# A minibinder for an LmrA/YxaF-like regulator domain

## Two helices and a connecting loop

The starting design is a 66-residue minibinder that lays two helices and their connecting loop against a helical target, a Streptosporangiales protein containing a transcriptional regulator LmrA/YxaF-like C-terminal domain.

Target sequence: MDGCPVTTTALETVGRAPDIQQAVAQAFEHWRGLVSDRLRRAGIAEDDARDLACTVINTLEGAELAAQFSRTEKPLEIAGTHLARLINSYR

Starting design: MSKKKRKKRLEEFDREMEELNKKAEGGEFFAMDYISAEGLIRYAKERRKIINKLLDEEEEEEEEED

Folding the sequences together gives this model.
């Protein structure tokens, strides 16, 4: 457990059947691995790639919730822009 | 409503996620020399759609099983 909770997804799965909850959790772990691997292939150190992948996922999850609540895509646009800048600063 | 029906939906969920992740691994959303806001946003939207489909279908079935 790397201490990378996916809080928005955890809230959405509260009270769901355990196999549904586990399938969603596994999809997030797979996504985290893909992003981390891509960052490592771009030359980013393993520890940074792992932490950046967690940051990307958690930030996008929060932005998705904010976009739904405000009924606009602006939170996603802000998150995507600054996540891309953050990631590219490690190169 | 049954475990068999839920298992089929979980298999479809896994398949849809695998297809999305193959696109991401191929660079559709995250290019090796540049990560764009558009790519991050598109991936997040596609992933959310697949997750919401699964959660919405489960919720409807629970409401029918008084």
């Amino acid at each position: 457990m790397d201490g990378c909770p996916v809080t928005t997804t955890a809230l959405e799965t509260v009270g769901r059947a355990p196999d549904i909850q586990q399938a969603v959790a596994q999809a997030f772990e797979h996504w985290r691995g893909l992003v981390s691997d891509r960052l490592r292939r771009a030359g980013i150190a393993e520890d940074d790639a792992r932490d950046l992948a967690c940051t990307v996922i958690n930030t996008l999850e929060g932005a998705e919730l904010a976009a739904q609540f405000s009924r606009t895509e602006k939170p996603l646009e802000i998150a995507g822009t600054h996540l891309a800048r953050l990631i590219n600063s490690y190169r | 409503m049954s475990k068999k029906k839920r298992k089929k939906r979980l298999e479809e969920f896994d398949r849809e996620m695998e297809e999305l992740n193959k696109k991401a691994e191929g660079g559709e959303f995250f290019a090796m020399d540049y990560i764009s806001a558009e790519g991050l946003i598109r991936y997040a939207k596609e992933r959310r759609k697949i997750i919401n489909k699964l959660l919405d279908e489960e919720e409807e079935e629970e409401e029918e099983e008084d």

Residues belong to the binder unless marked as the target's. On the first helix, Leu10, Phe13 and Met17 follow the target surface from Asp19 to Ala27, and the loop crosses target Arg38. The second helix covers target Phe28, Trp31 and Leu60, beside an acidic patch formed by target Glu61 and Glu64.

All structures and effects on binding come from a prediction model's assessment of each design, and none is measured.

## The second helix, the loop and the N-terminal edge

Changing alanine 44 to isoleucine and arginine 47 to lysine is predicted to diminish binding relative to the starting design. Originally, Ala44 rests on target Leu60 and Arg47 lies across target Phe28 and Trp31. The altered binder cannot be placed reliably, so its contacts offer no explanation.

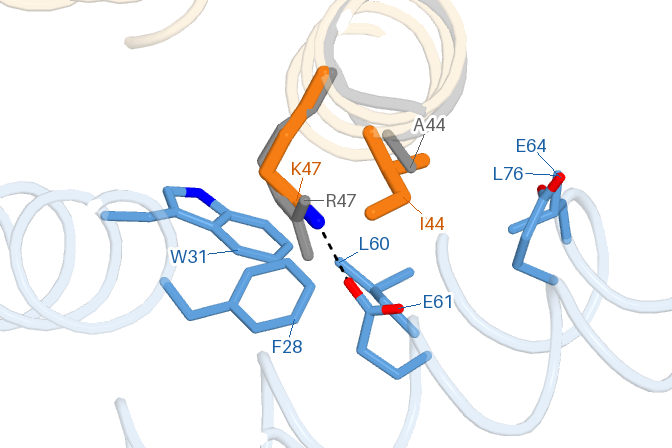
Alanine 44 to isoleucine and arginine 47 to lysine, with old side chains gray, new ones orange, and target residues including Phe28, Trp31 and Leu60 blue. Each close-up shows one of several predicted models, with close polar atoms joined by dashes; the text goes by what most predictions agree on, which may be fewer bonds.

Methionine 32 to glutamate, paired with arginine 47 to lysine, is predicted to be harmless but no help. Glu32 trades packing against target Arg38 for a backbone hydrogen bond. Lys47 keeps the aromatic contacts and adds salt bridges to target Glu61 and Glu64, while Glu58 loses target Arg16. Since lysine is tolerated here, Ile44 is the likelier problem in the previous design.

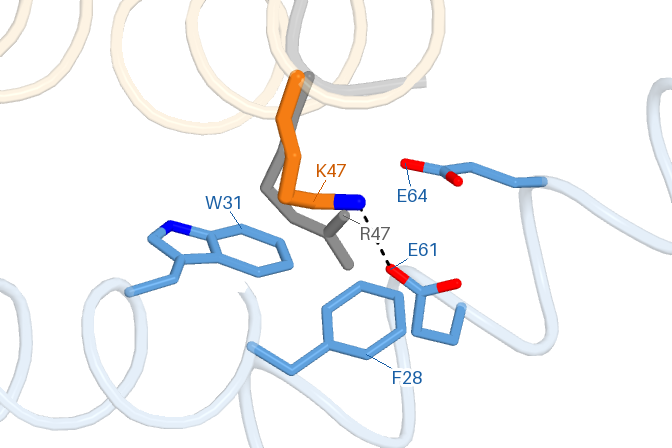
Arginine 47 to lysine, with target Phe28, Trp31, Glu61 and Glu64.

Tyrosine 34 to valine with alanine 37 to valine is predicted to destabilize the complex. Tyr34 only grazes target Asn88 and Arg91, whereas Ala37 sits against target Gly80. A branched valine might fit poorly there, but the new arrangement is uncertain and either change could be responsible.

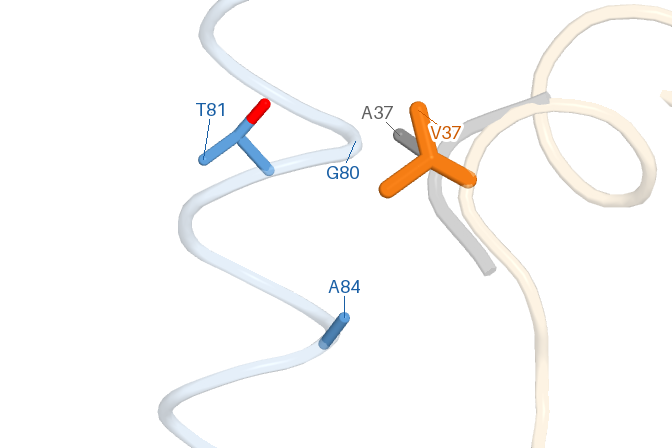
Alanine 37 to valine, facing target Gly80, Thr81 and Ala84.

Predicted binding holds steady with methionine 32 to threonine and alanine 37 to asparagine, and neither is kept. Thr32 makes a backbone hydrogen bond to target Arg38 in place of methionine's packing. Asn37 meets target Gly80 as alanine does, so there seems to be room for some larger side chains.

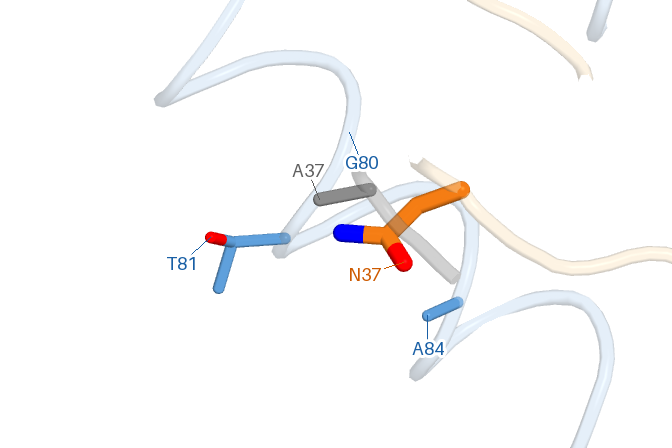
Alanine 37 to asparagine, beside target Gly80, Thr81 and Ala84.

Arginine 6 to glutamate with isoleucine 51 to valine is predicted to diminish binding sharply. Arg6 forms a salt bridge with target Asp19, and Ile51 touches target Phe28. Charge repulsion and reduced hydrophobic contact are both plausible causes, though no dependable structure is available to distinguish them.

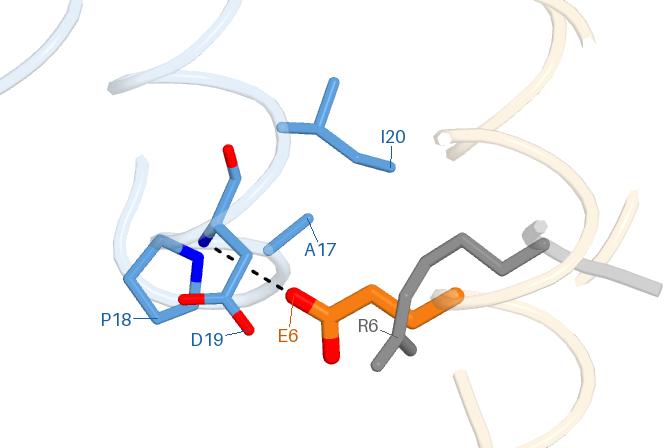
Arginine 6 to glutamate, near target Ala17, Asp19 and Ile20.

## Around target Trp31 and the loop's rim

Arginine 47 to histidine is predicted to boost binding greatly, giving the best design so far. His47 retains target Phe28 and Trp31, and also packs against target Ala27 and hydrogen bonds to its backbone. Nearby, Tyr43 gains contact with target Leu34. A compact polar ring appears to suit this aromatic surface better than a long, charged chain.

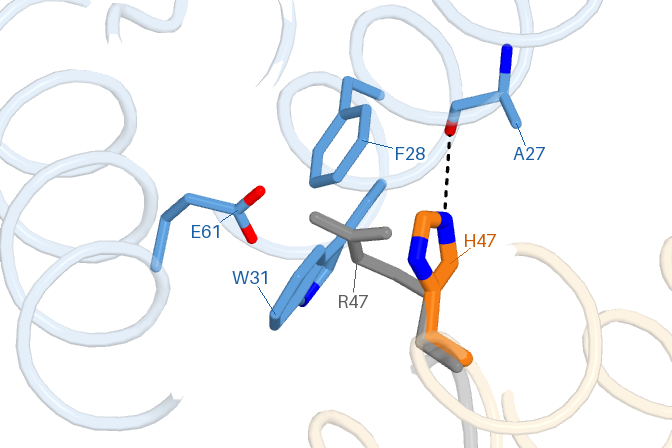
Arginine 47 to histidine, among target Ala27, Phe28 and Trp31.

With His47 carried forward, glutamate 25 to glutamine plus alanine 44 to arginine is predicted to be very harmful. Gln25 loses the packing against target Leu34. Arg44 keeps alanine's contacts with target Trp31 and Leu60 and forms salt bridges to target Glu61 and Glu64, but Arg48 loses its own bridge to the latter. The new arginine may crowd the site and compete with its neighbor, although its effect is not isolated.

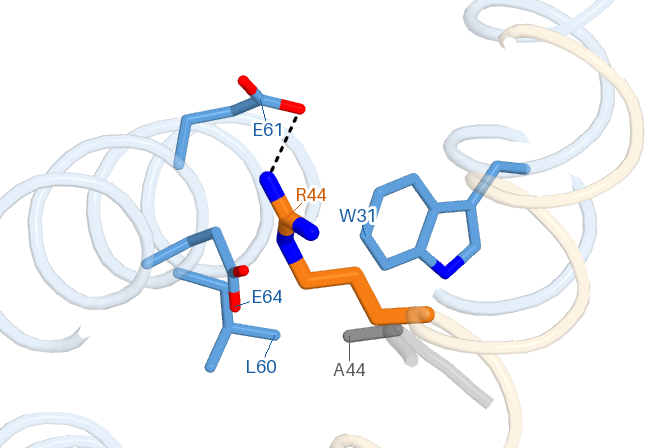
Alanine 44 to arginine, with target Trp31, Leu60, Glu61 and Glu64.

Changing both phenylalanine 30 and tyrosine 43 to isoleucine is predicted to destabilize the complex severely. Ile30 still lies against target Arg38, but Ile43 touches only target Trp31, falling short of target Leu34. His47 also loses its hydrogen bond, suggesting that the tyrosine ring helps organize this patch.

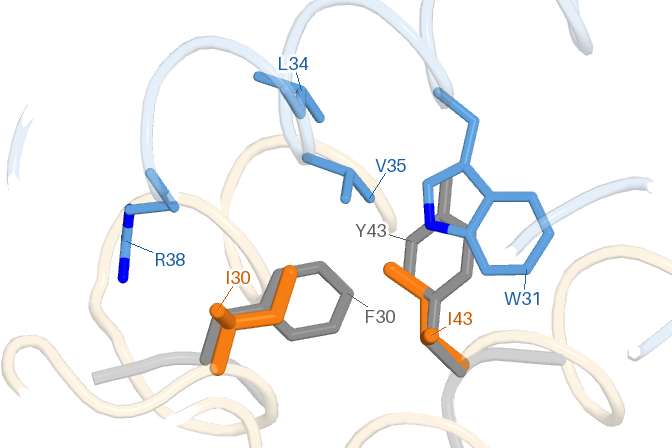
Phenylalanine 30 and tyrosine 43 to isoleucine, near target Trp31, Leu34 and Arg38.

Tyrosine 34 to aspartate with the binder's glutamate 61 to alanine is predicted to be helpful, and both join the best design so far. Asp34 gives up tyrosine's faint contact with target Asn88 and Arg91, while position 61 has no lasting partner before or after. The contacts do not explain the gain.

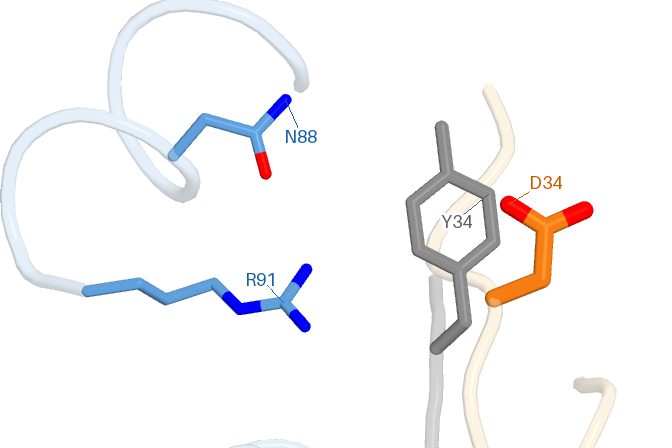
Tyrosine 34 to aspartate, near target Asn88 and Arg91.

Arginine 6 to lysine with histidine 47 to lysine is predicted to diminish binding greatly. Lys6 loses the salt bridge to target Asp19. Lys47 gains one to target Glu64 but gives up both the packing and the hydrogen bond at target Ala27. Either loss could matter, and the new charge pair apparently does not compensate.

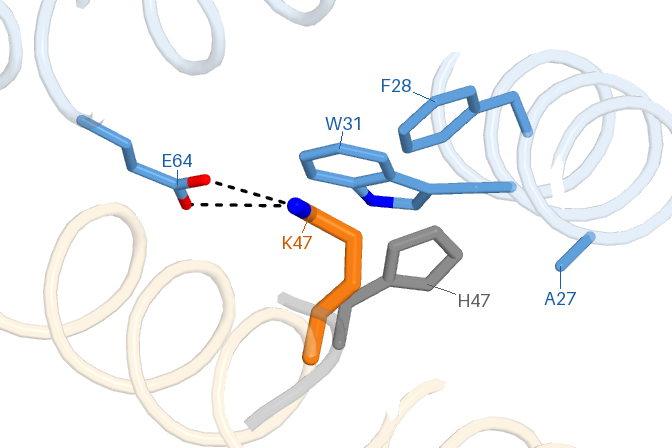
Histidine 47 to lysine, with target Ala27, Phe28, Trp31 and Glu64.

On its own, histidine 47 to tyrosine is predicted to be very harmful. Tyr47 touches the same residues as histidine and hydrogen bonds to the backbone of target Ala27 and Phe28. However, Tyr43 loses target Leu34 and Met32 loses target Arg41. The larger ring may shift the surrounding packing, so a ring and a hydrogen bond do not seem sufficient.

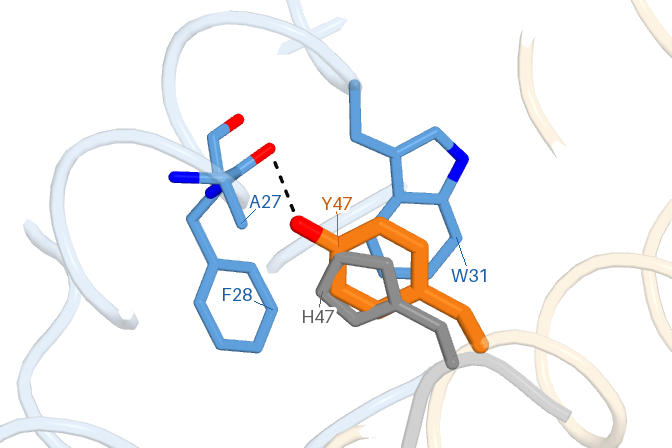
Histidine 47 to tyrosine, against target Ala27, Phe28 and Trp31.

## Around target Gly80 and Arg38

Alanine 37 to glycine with aspartate 66 to asparagine is predicted to stabilize the complex, and this becomes the best design so far. Gly37 only brushes target Gly80, which Ile41 now contacts, and Glu62 gains a salt bridge to target Arg16. Removing the methyl group may let the helix settle differently. Asn66 has no steady partner, but its contribution cannot be excluded.

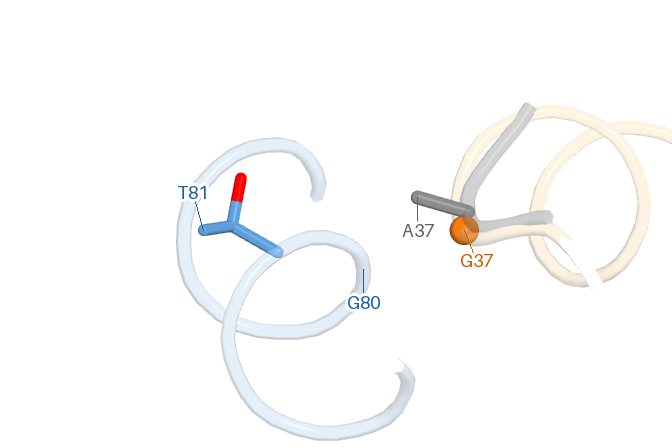
Alanine 37 to glycine, opposite target Gly80 and Thr81.

Alanine 31 to glutamate is predicted to be harmless, with no gain to carry forward. The backbone hydrogen bond to target Arg38 fades to a glancing contact, suggesting that this bond is dispensable.

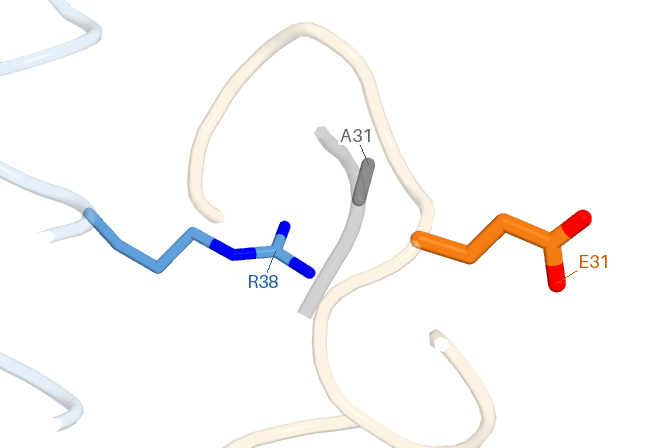
Alanine 31 to glutamate, beside target Arg38.

Asparagine 21 to histidine with isoleucine 35 to leucine is predicted to diminish binding. His21 stays on target Leu34 but loses asparagine's hydrogen bond and packing with target His30. Leu35 preserves the contacts with target Arg38, Leu39 and Ile87, making position 21 the likelier cause.

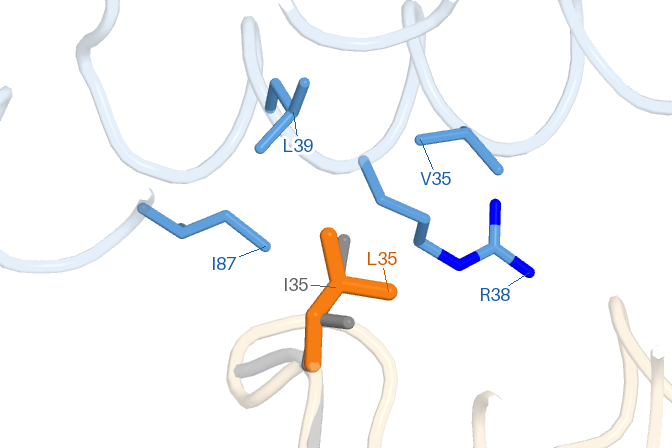
Isoleucine 35 to leucine, among target Val35, Arg38, Leu39 and Ile87.

Together, aspartate 14 to lysine and alanine 31 to glutamate are predicted to leave binding about the same, and neither is kept. Position 14 makes no steady target contact with either charge. Glu31 here retains the backbone hydrogen bond to target Arg38, an interaction that needs no particular side chain.

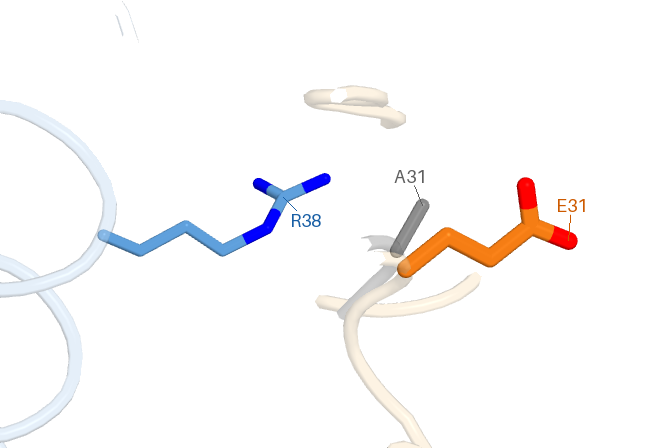
Alanine 31 to glutamate, shown with target Arg38.

## The helix flanks and the loop's hydrophobic contact

Phenylalanine 13 to isoleucine with leucine 55 to tryptophan is predicted to destabilize the complex strongly. Phe13 covers target Ala23 and Ala27, and Ile13 reaches neither. Trp55 presses on target Ile20 and Val24, where leucine makes little contact, while Leu54 shifts from target Ile20 to target Ala23. The missing phenyl ring, the added bulk or both may be responsible.

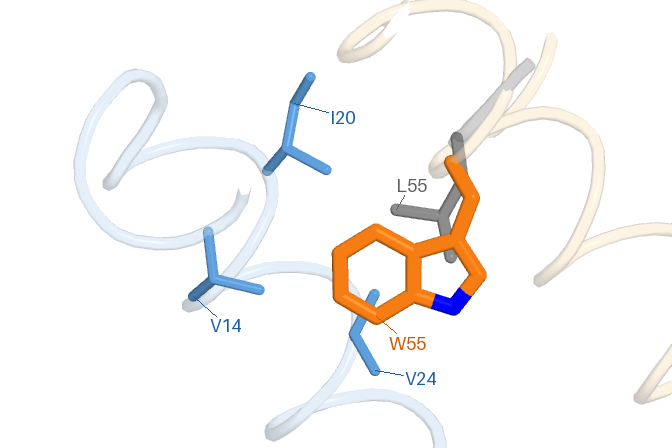
Leucine 55 to tryptophan, near target Val14, Ile20 and Val24.

Lysine 23 to arginine is predicted to be neutral and is not retained. Neither side chain engages the target steadily, and the charge is unchanged.

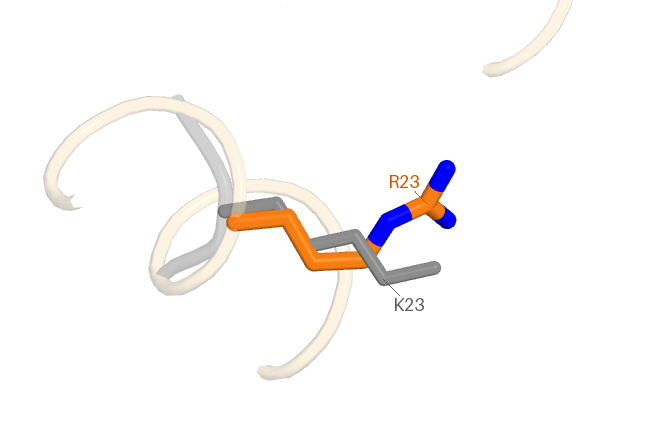
Lysine 23 to arginine, with no target residue near enough to show.

Isoleucine 35 to leucine alone is predicted to be harmless, leaving the best design so far in place. Leu35 keeps target Arg38 and Leu39, though it loses target Ile87. This tolerance supports the inference that His21 causes the earlier decline.

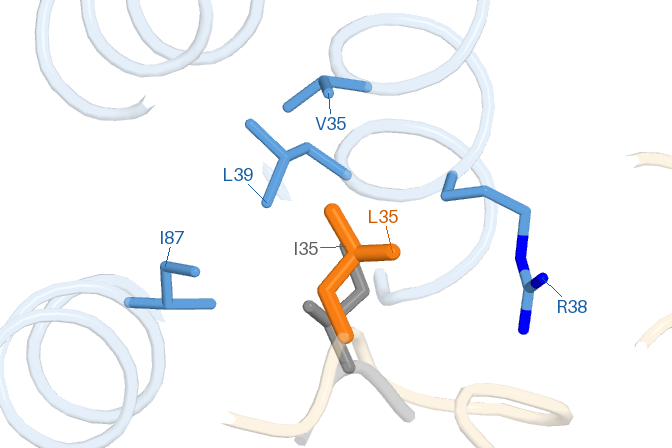
Isoleucine 35 to leucine, beside target Val35, Arg38, Leu39 and Ile87.

## The whole interface

The best design overall carries tyrosine 34 to aspartate, alanine 37 to glycine, arginine 47 to histidine, glutamate 61 to alanine and aspartate 66 to asparagine. It is predicted to bind far better than the starting design, with a confidently modelled interface.

Final design: MSKKKRKKRLEEFDREMEELNKKAEGGEFFAMDDISGEGLIRYAKEHRKIINKLLDEEEEAEEEEN

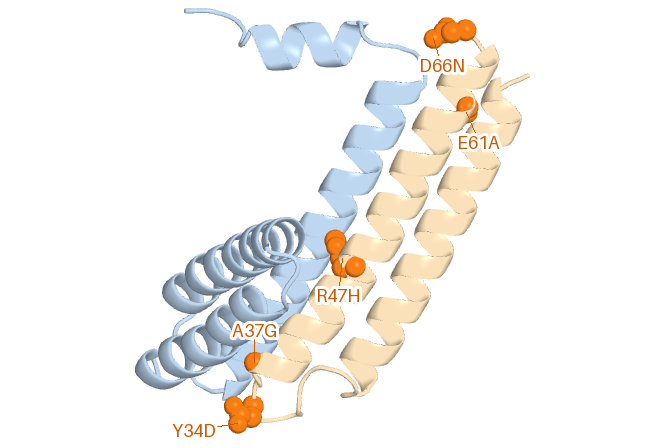
The final complex, with the target pale blue, the binder pale orange and the changed side chains as orange spheres.

The predictions most clearly favor histidine at position 47, where it fits against target Phe28 and Trp31 and hydrogen bonds to the backbone of target Ala27. Arginine and tyrosine both fare much worse there.

The other preferences rest mostly on paired changes and are less certain. They point to a small residue at 44, aromatic rings at 13 and 43, arginine at 6 for target Asp19, and asparagine at 21 for target His30. Position 35 accepts isoleucine or leucine. Glycine at 37 accompanies a gain, though asparagine is tolerated, and the changes tried at 14, 23, 31 and 32 matter little.

The predictions argue against adding bulk at 44, enlarging the ring at 47, replacing the aromatic residues with isoleucine, or putting a negative charge opposite target Asp19. New salt bridges to target Glu61 and Glu64 bring no predicted gain in these designs, so close fit around target Trp31 appears to matter more than added charge pairing.